# Designing a nanobody against peptidyl-tRNA hydrolase

The target is peptidyl-tRNA hydrolase from Methanosarcina acetivorans.

Target sequence: MSEYKQCIVTRDDLKLSKGKFAVQVAHAALSAAEWASKSDLEKWKEGGQKKIVLRVPTIKDLYELKEKARREGLPTALIQDAGLTEIPAGTVTVLGIGPAKEEVIDKVTRDLKLV

Starting nanobody, numbered sequentially along the chain: EVQLVESGGGLVQPGGSLRLSCAASGRGFDNLALAWYRQAPGKGRELVAGIRPNGGADYADSVKGRFTISRDNAKNTLYLQMNSLRPEDTAVYYCAAGPPYYDGDEPFAEADFDYWGQGTLVTVSS

The two are predicted to dock like this:
């Protein structure tokens, strides 16, 4: 059985409250899933909607991952949050990648650390 | 690599209907975001409608209720059904394809599309 997953990548250099962090992860999961093919979405749901939350040091790392994911044809969503107190409006906070086959997502995310 | 070829344009009277097709070649059609753009003489290109890989569609306000975007993944074809046509719908219509991507701004932004067709002319005139 092919496994499907979604990866959500966060930034270490942002200081978000637990609630804001959770909301950003949720936004990324929903937004990226809305751009998956019907087949991939259904298979991911059948498998329990597996999600992995990963971390990178900076926004530069998020943009590099976005480009890698785009080259692989993976659904992606960059999340901006205008509610962060010390951060300018429109700041990118989280990147959602997938859902898609694990093997394709792994090409982009294999070496990243868990949160 | 994706190649796109539009067809179905032509001359039609106001109130008429026309169906545009966009045949795609290459792999990965099912995972592409797709759109129709149009460009009237002397104007910039504007989004007409976009469709996500899952079939979810968005429309420009000017065409809502009159135009329907659809995709047939088995035939690698994108469609635009245009009803109740008006003279202001006169334009060259372009098919576009790109990665399934969203950054929180407007979906189906022109810059997000990597592949474009040659265009097909629709003229709405008495």
């Amino acid at each position: 059985m092919s496994e499907y997953k979604q990866c959500i990548v966060t930034r270490d250099d942002l200081k978000l409250s637990k609630g804001k962090f959770a909301v950003q992860v949720a936004h990324a999961a929903l937004s990226a899933a809305e751009w998956a093919s019907k087949s991939d979405l259904e298979k991911w749901k059948e498998g329990g909607q597996k999600k992995i939350v990963l971390r990178v040091p900076t926004i530069k790392d998020l943009y590099e991952l976005k480009e890698k994911a785009r080259r692989e044809g993976l659904p992606t969503a960059l999340i901006q949050d205008a509610g962060l107190t010390e951060i300018p409006a429109g700041t990118v906070t989280v990147l959602g990648i997938g859902p898609a086959k694990e093997e394709v997502i792994d090409k982009v995310t294999r070496d990243l650390k868990l949160v | 690599e994706v190649q796109l070829v539009e067809s179905g344009g032509g001359l039609v009277q106001p109130g008429g209907s026309l169906r545009l097709s966009c045949a795609a070649s290459g792999r990965g059609f099912d995972n592409l975001a797709l759109a129709w753009y149009r460009q009237a003489p002397g104007k910039g290109r504007e989004l007409v409608a976009g469709i996500r890989p899952n079939g979810g569609a968005d429309y420009a306000d000017s065409v809502k209720g009159r135009f329907t975007i659809s995709r047939d993944n088995a035939k690698n074809t994108l469609y635009l059904q245009m009803n109740s046509l008006r003279p202001e719908d006169t334009a060259v219509y372009y098919c576009a394809a790109g990665p399934p991507y969203y950054d929180g701004d407007e979906p189906f932004a022109e810059a997000d599309f990597d592949y474009w067709g040659q265009g097909t002319l629709v003229t709405v005139s008495s």

All structures and binding effects here come from calculation, and only experiments could confirm them.

## The CDR3 loop

Trial 1 makes the replacement P100I in the binder's CDR3, and the design is predicted to bind far worse than the start, which remains the incumbent. Pro100 rests against the target's Trp35 and Pro75, and its backbone hydrogen-bonds to that of target Thr76. With isoleucine, the binder cannot be placed reliably. Proline's rigid ring may hold the loop in a shape that suits this backbone pairing.

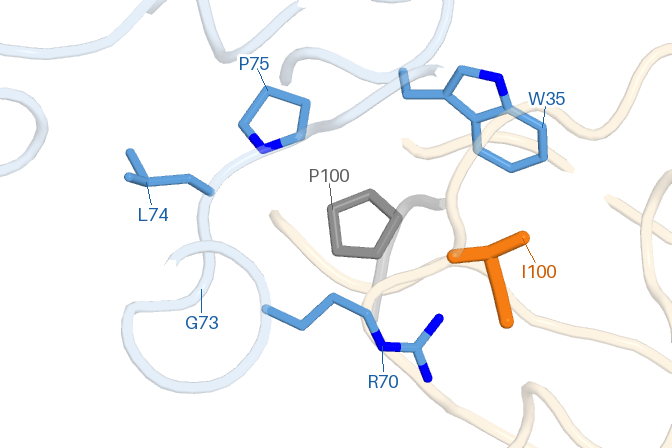
P100I near target Trp35 and Pro75, with the old side chain gray, the new one orange and target residues blue. Each close-up shows one of several predicted models, with close polar atoms joined by dashes; only those that persist from model to model count as bonds in the text.

Trial 2 tries P99D next door, which the calculation strongly disfavors. Pro99 lies against target Arg70, and aspartate keeps that contact while adding a salt bridge. However, binder Arg27 now sits near the like charge of Arg70, and binder Tyr101 and Asp103 lose their packing with target Leu78. These changes, perhaps caused by a looser loop, may outweigh the new bridge.

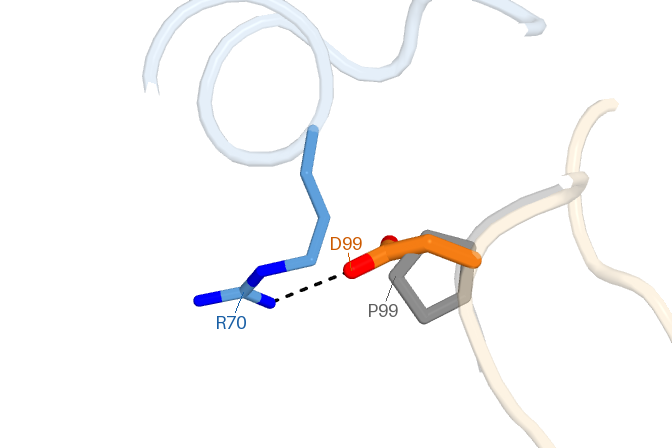
P99D beside target Arg70.

In trial 3, D105T, farther along CDR3, is predicted to bind more tightly and becomes the incumbent. Either side chain only grazes target Gln80, so the benefit is probably indirect. Binder Pro100, Tyr101 and Tyr102 gain contact with target Gly73, Arg70 and Ala77, respectively, although binder Asp103 leaves target Leu78. A neutral, branched residue may help the loop settle against the surface.

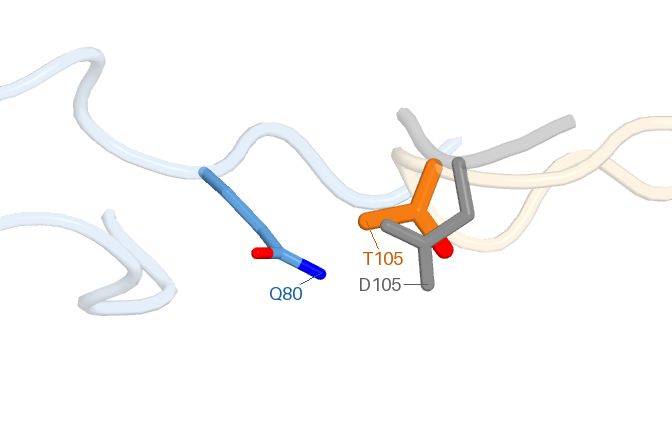
D105T beside target Gln80.

## Around target Trp35 and Arg70

Trial 4 combines A33V in CDR1, P53E in CDR2 and Y101L in CDR3, and is predicted to destabilize the complex greatly. In the incumbent, Ala33 and Pro53 lie against target Trp35, while Tyr101 touches target Lys66, Arg70, Thr76 and Leu78. The variant has no trustworthy binding arrangement. Extra bulk or charge beside the tryptophan ring could be responsible, but no single replacement can be blamed.

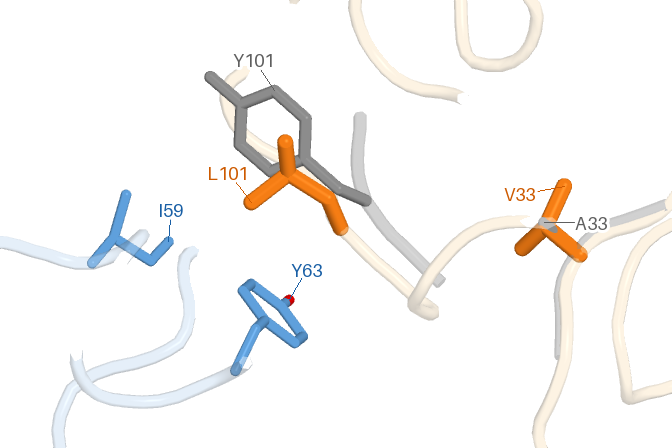
Y101L and A33V, with the old binder laid onto the new pose and target Ile59 and Tyr63 drawn.

Trial 5 brings together P99L, Y101F and D112N in CDR3, with much weaker predicted binding. Leu99 still meets target Arg70. Phe101 keeps target Lys66 and Leu78 but loses Arg70 and Thr76, and Asn112 lacks the backbone hydrogen bond that Asp112 makes to Arg70. A new salt bridge from binder Arg52 to target Glu34 apparently does not compensate. As in trial 2, losing Pro99 is a possible cause, though here it is not isolated.

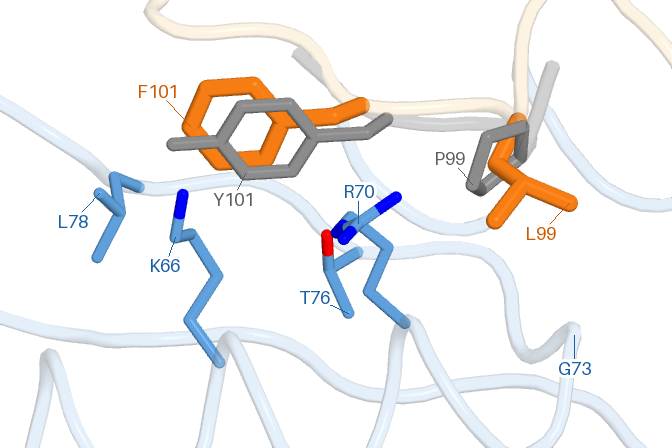
Y101F and P99L among target Lys66, Arg70, Thr76 and Leu78.

## CDR1 and target Asp40

Trial 6 introduces N31R in CDR1 and leaves predicted binding about the same, so the incumbent stays. Asn31 only brushes target Ser37 and Asp40, whereas the longer, positive arginine forms a salt bridge with Asp40. Losses elsewhere may offset it: binder Tyr101 leaves target Arg70 and Thr76, and binder Gly104 loses its backbone hydrogen bond with target Leu78.

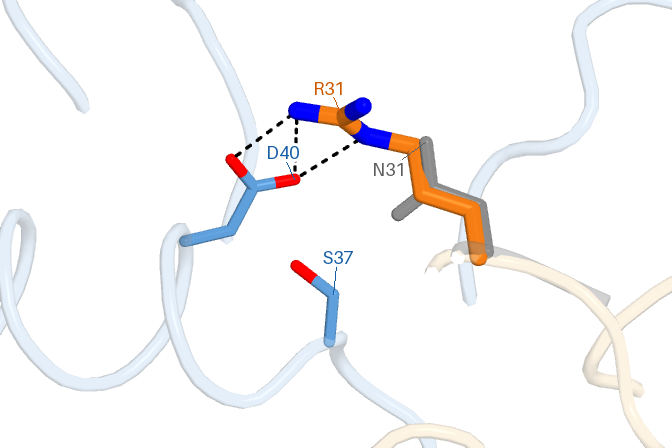
N31R near target Ser37 and Asp40.

## CDR3 side chains

With Y101M, trial 7 is predicted to bind about as well as the incumbent, which is retained. The tyrosine's broad packing gives way to light methionine contacts with target Trp35, Lys66 and Thr76. Either the ring contributes less than its contacts suggest, or gains elsewhere, such as binder Asn54 hydrogen-bonding to the backbone of target Ala36, make up for it.

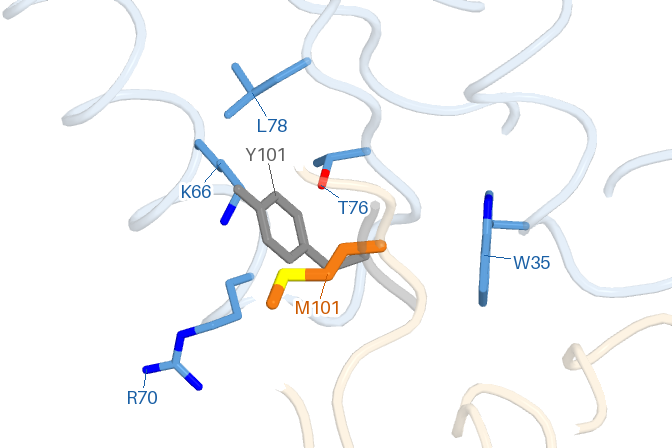
Y101M among target Trp35, Lys66, Arg70, Thr76 and Leu78.

The calculation neither favors nor disfavors P107L in trial 8, and it is not kept. Pro107 sits against target Trp35, which leucine hardly reaches. Backbone hydrogen bonds to target Leu78 and Gln80 disappear, while binder Arg52 gains a salt bridge with target Glu34. This proline appears easier to replace than Pro99 or Pro100.

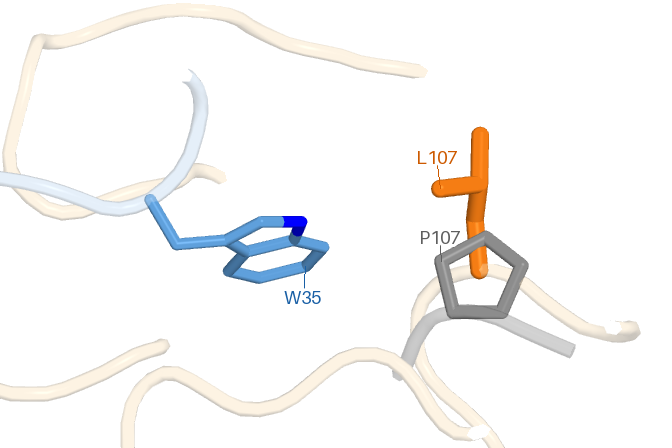
P107L beside target Trp35.

Trial 9 combines Y101V, the reversal T105D and D112E, with no appreciable change in predicted binding, and the incumbent stands. Of the tyrosine's contacts, the smaller Val101 keeps only target Arg70, and Asp105 stays at the fringe of target Gln80. Glu112 retains the backbone hydrogen bond to Arg70 and adds salt bridges with target Lys66 and Arg70. Its longer reach may balance the loss of Thr105, but the effects cannot be separated.

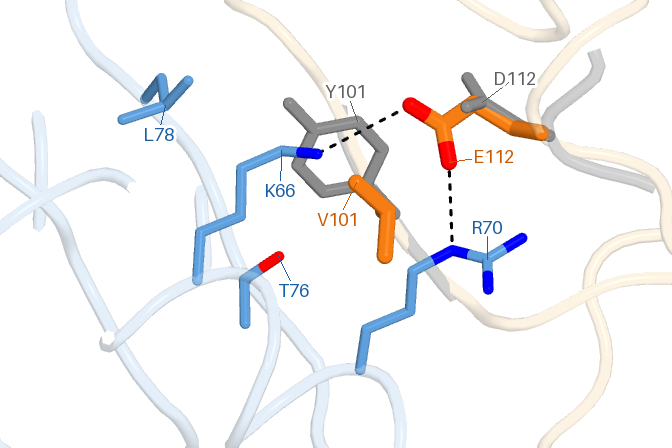
Y101V and D112E near target Lys66, Arg70, Thr76 and Leu78.

In trial 10, Y101D is strongly disfavored by the calculation. Aspartate trades the tyrosine's packing for salt bridges with target Lys66 and Arg70, and binder Asp103 and Gly104 lose backbone hydrogen bonds to the target. Methionine also gives up most of that packing without penalty, so the charge itself is suspect. Stripping water from a carboxylate here may cost more than the bridges return.

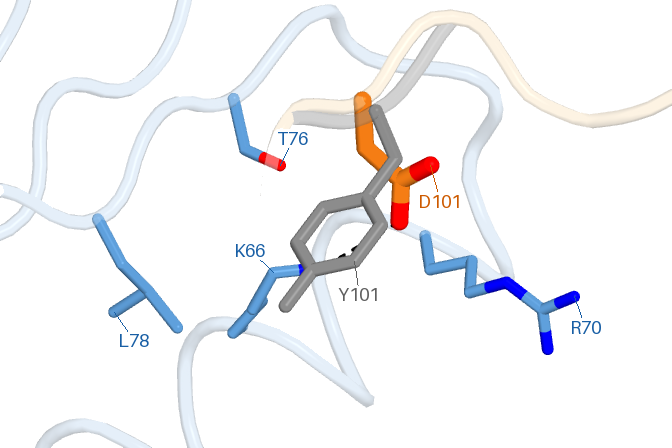
Y101D among target Lys66, Arg70, Thr76 and Leu78.

Trial 11 tests Y101S, which is predicted to leave the complex about as stable and is not adopted. Serine hydrogen-bonds to target Lys66 and Thr76 and touches Arg70, so a small, polar, uncharged residue can stand in for the ring. Binder Gly104 again loses its bond with target Leu78, which suggests that this loss alone does not explain the aspartate result.

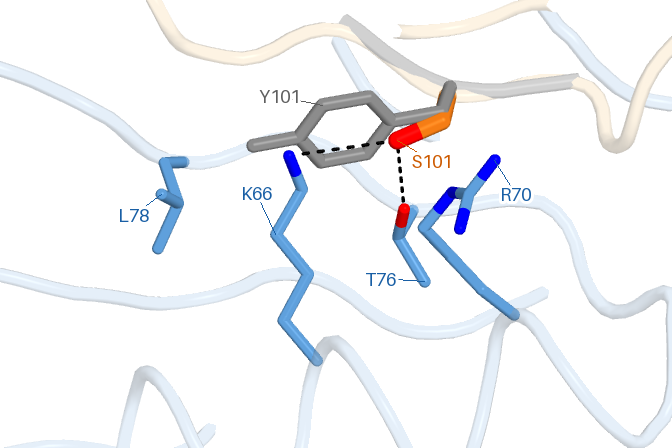
Y101S among target Lys66, Arg70, Thr76 and Leu78.

## The interface rim and the target strand

Trial 12 joins N31R in CDR1 with E106R and A111E in CDR3, and is predicted to bind slightly better. All three pass into the new incumbent. Arg31 again forms a salt bridge with target Asp40. Position 106 has no lasting target contact before or after, and Glu111 just reaches target Arg70, which alanine does not. The bridge is the most visible gain, but this trial alone cannot assign credit.

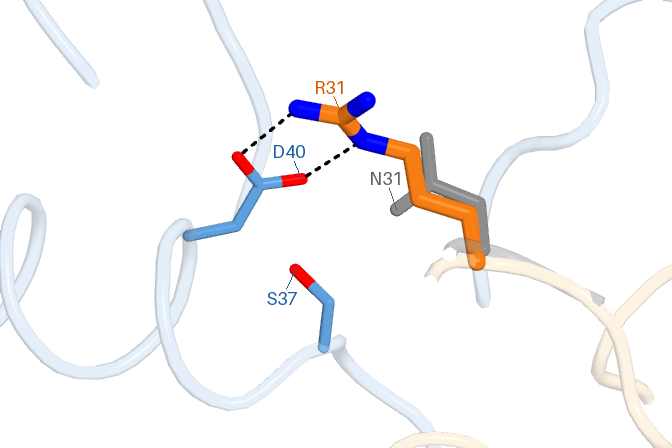
N31R with target Ser37 and Asp40.

Trial 13 applies Y101D to this incumbent, and the design is predicted to bind far more weakly. Packing against target Lys66, Thr76 and Leu78 is exchanged for salt bridges with Lys66 and Arg70, and binder Ala33 loses contact with target Trp35. A large penalty in both backgrounds strengthens the inference that aspartate fits poorly here despite its positive neighbors.

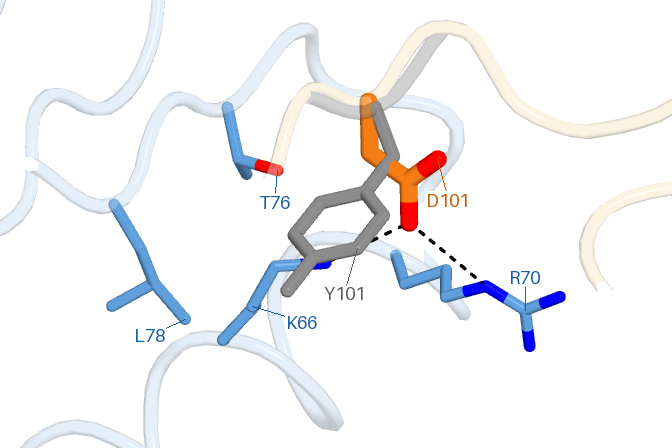
Y101D with target Lys66, Arg70, Thr76 and Leu78.

Trial 14 makes Y102T in CDR3, which is predicted to stabilize the complex slightly and is carried forward. Like tyrosine, threonine touches target Trp35 and pairs its backbone with target Thr76 and Leu78. It also gains contact with target Ala77, although binder Gly104 loses its bond to Leu78. Beta-branched residues favor an extended backbone, which may suit pairing along this strand.

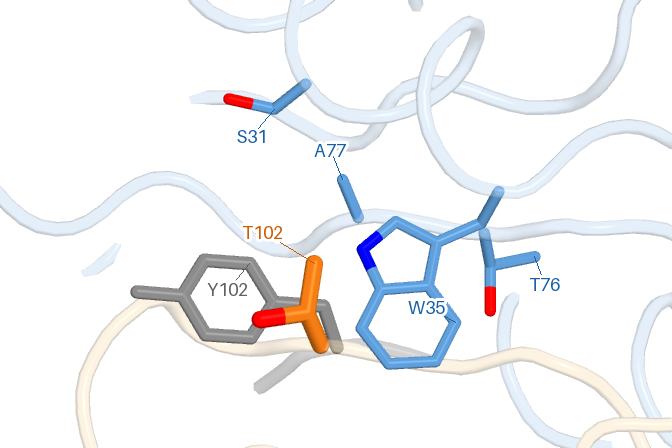
Y102T among target Ser31, Trp35, Thr76 and Ala77.

In trial 15, the CDR1 reversal R31N is predicted to bind worse, so Arg31 stays. The salt bridge with target Asp40 gives way to faint contacts with Ser37 and Asp40, and no other contact changes. This isolates a benefit of arginine in the present background. Its lack of effect in trial 6 suggests that the benefit depends on the rest of the binder.

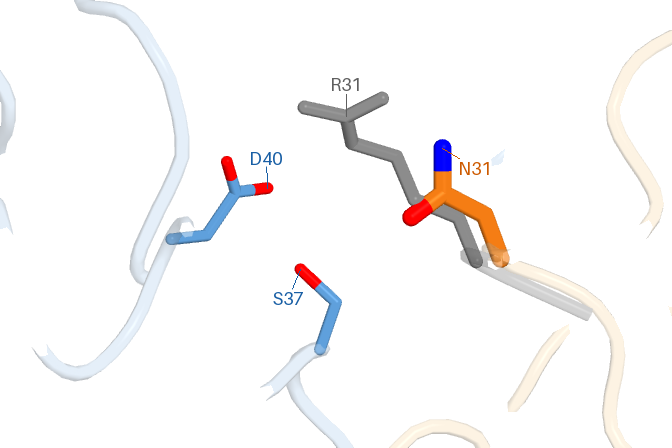
R31N near target Ser37 and Asp40.

## The whole interface

The best design is that of trial 14, carrying N31R, Y102T, D105T, E106R and A111E. It is predicted to bind far better than the start, and its interface is modelled with confidence.

Final sequence: EVQLVESGGGLVQPGGSLRLSCAASGRGFDRLALAWYRQAPGKGRELVAGIRPNGGADYADSVKGRFTISRDNAKNTLYLQMNSLRPEDTAVYYCAAGPPYTDGTRPFAEEDFDYWGQGTLVTVSS

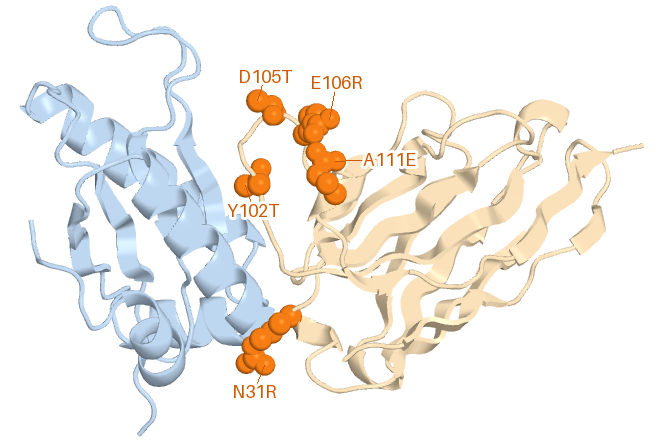
The final complex, with the target pale blue, the binder pale orange and side chains that differ from the start as orange spheres.

The predictions favor a binder that pairs its backbone at positions 100 and 102 with the target strand at Thr76 and Leu78, and surrounds target Trp35 with Ala33, Arg52, Pro53, Pro100, Thr102, Pro107 and Phe108. Around this core, binder Arg31 forms a salt bridge with target Asp40, as does binder Asp114 with target Arg70.

Within CDR3, they favor proline at 99 and 100, threonine over aspartate at 105 and, slightly, threonine over tyrosine at 102. Position 101 accepts uncharged residues as different as tyrosine, methionine and serine, and 107 tolerates leucine. The calculations argue against isoleucine at 100 and, less certainly, against added bulk at 33 or charge at 53. They also argue against aspartate at 99 or 101, where new salt bridges come with much weaker predicted binding.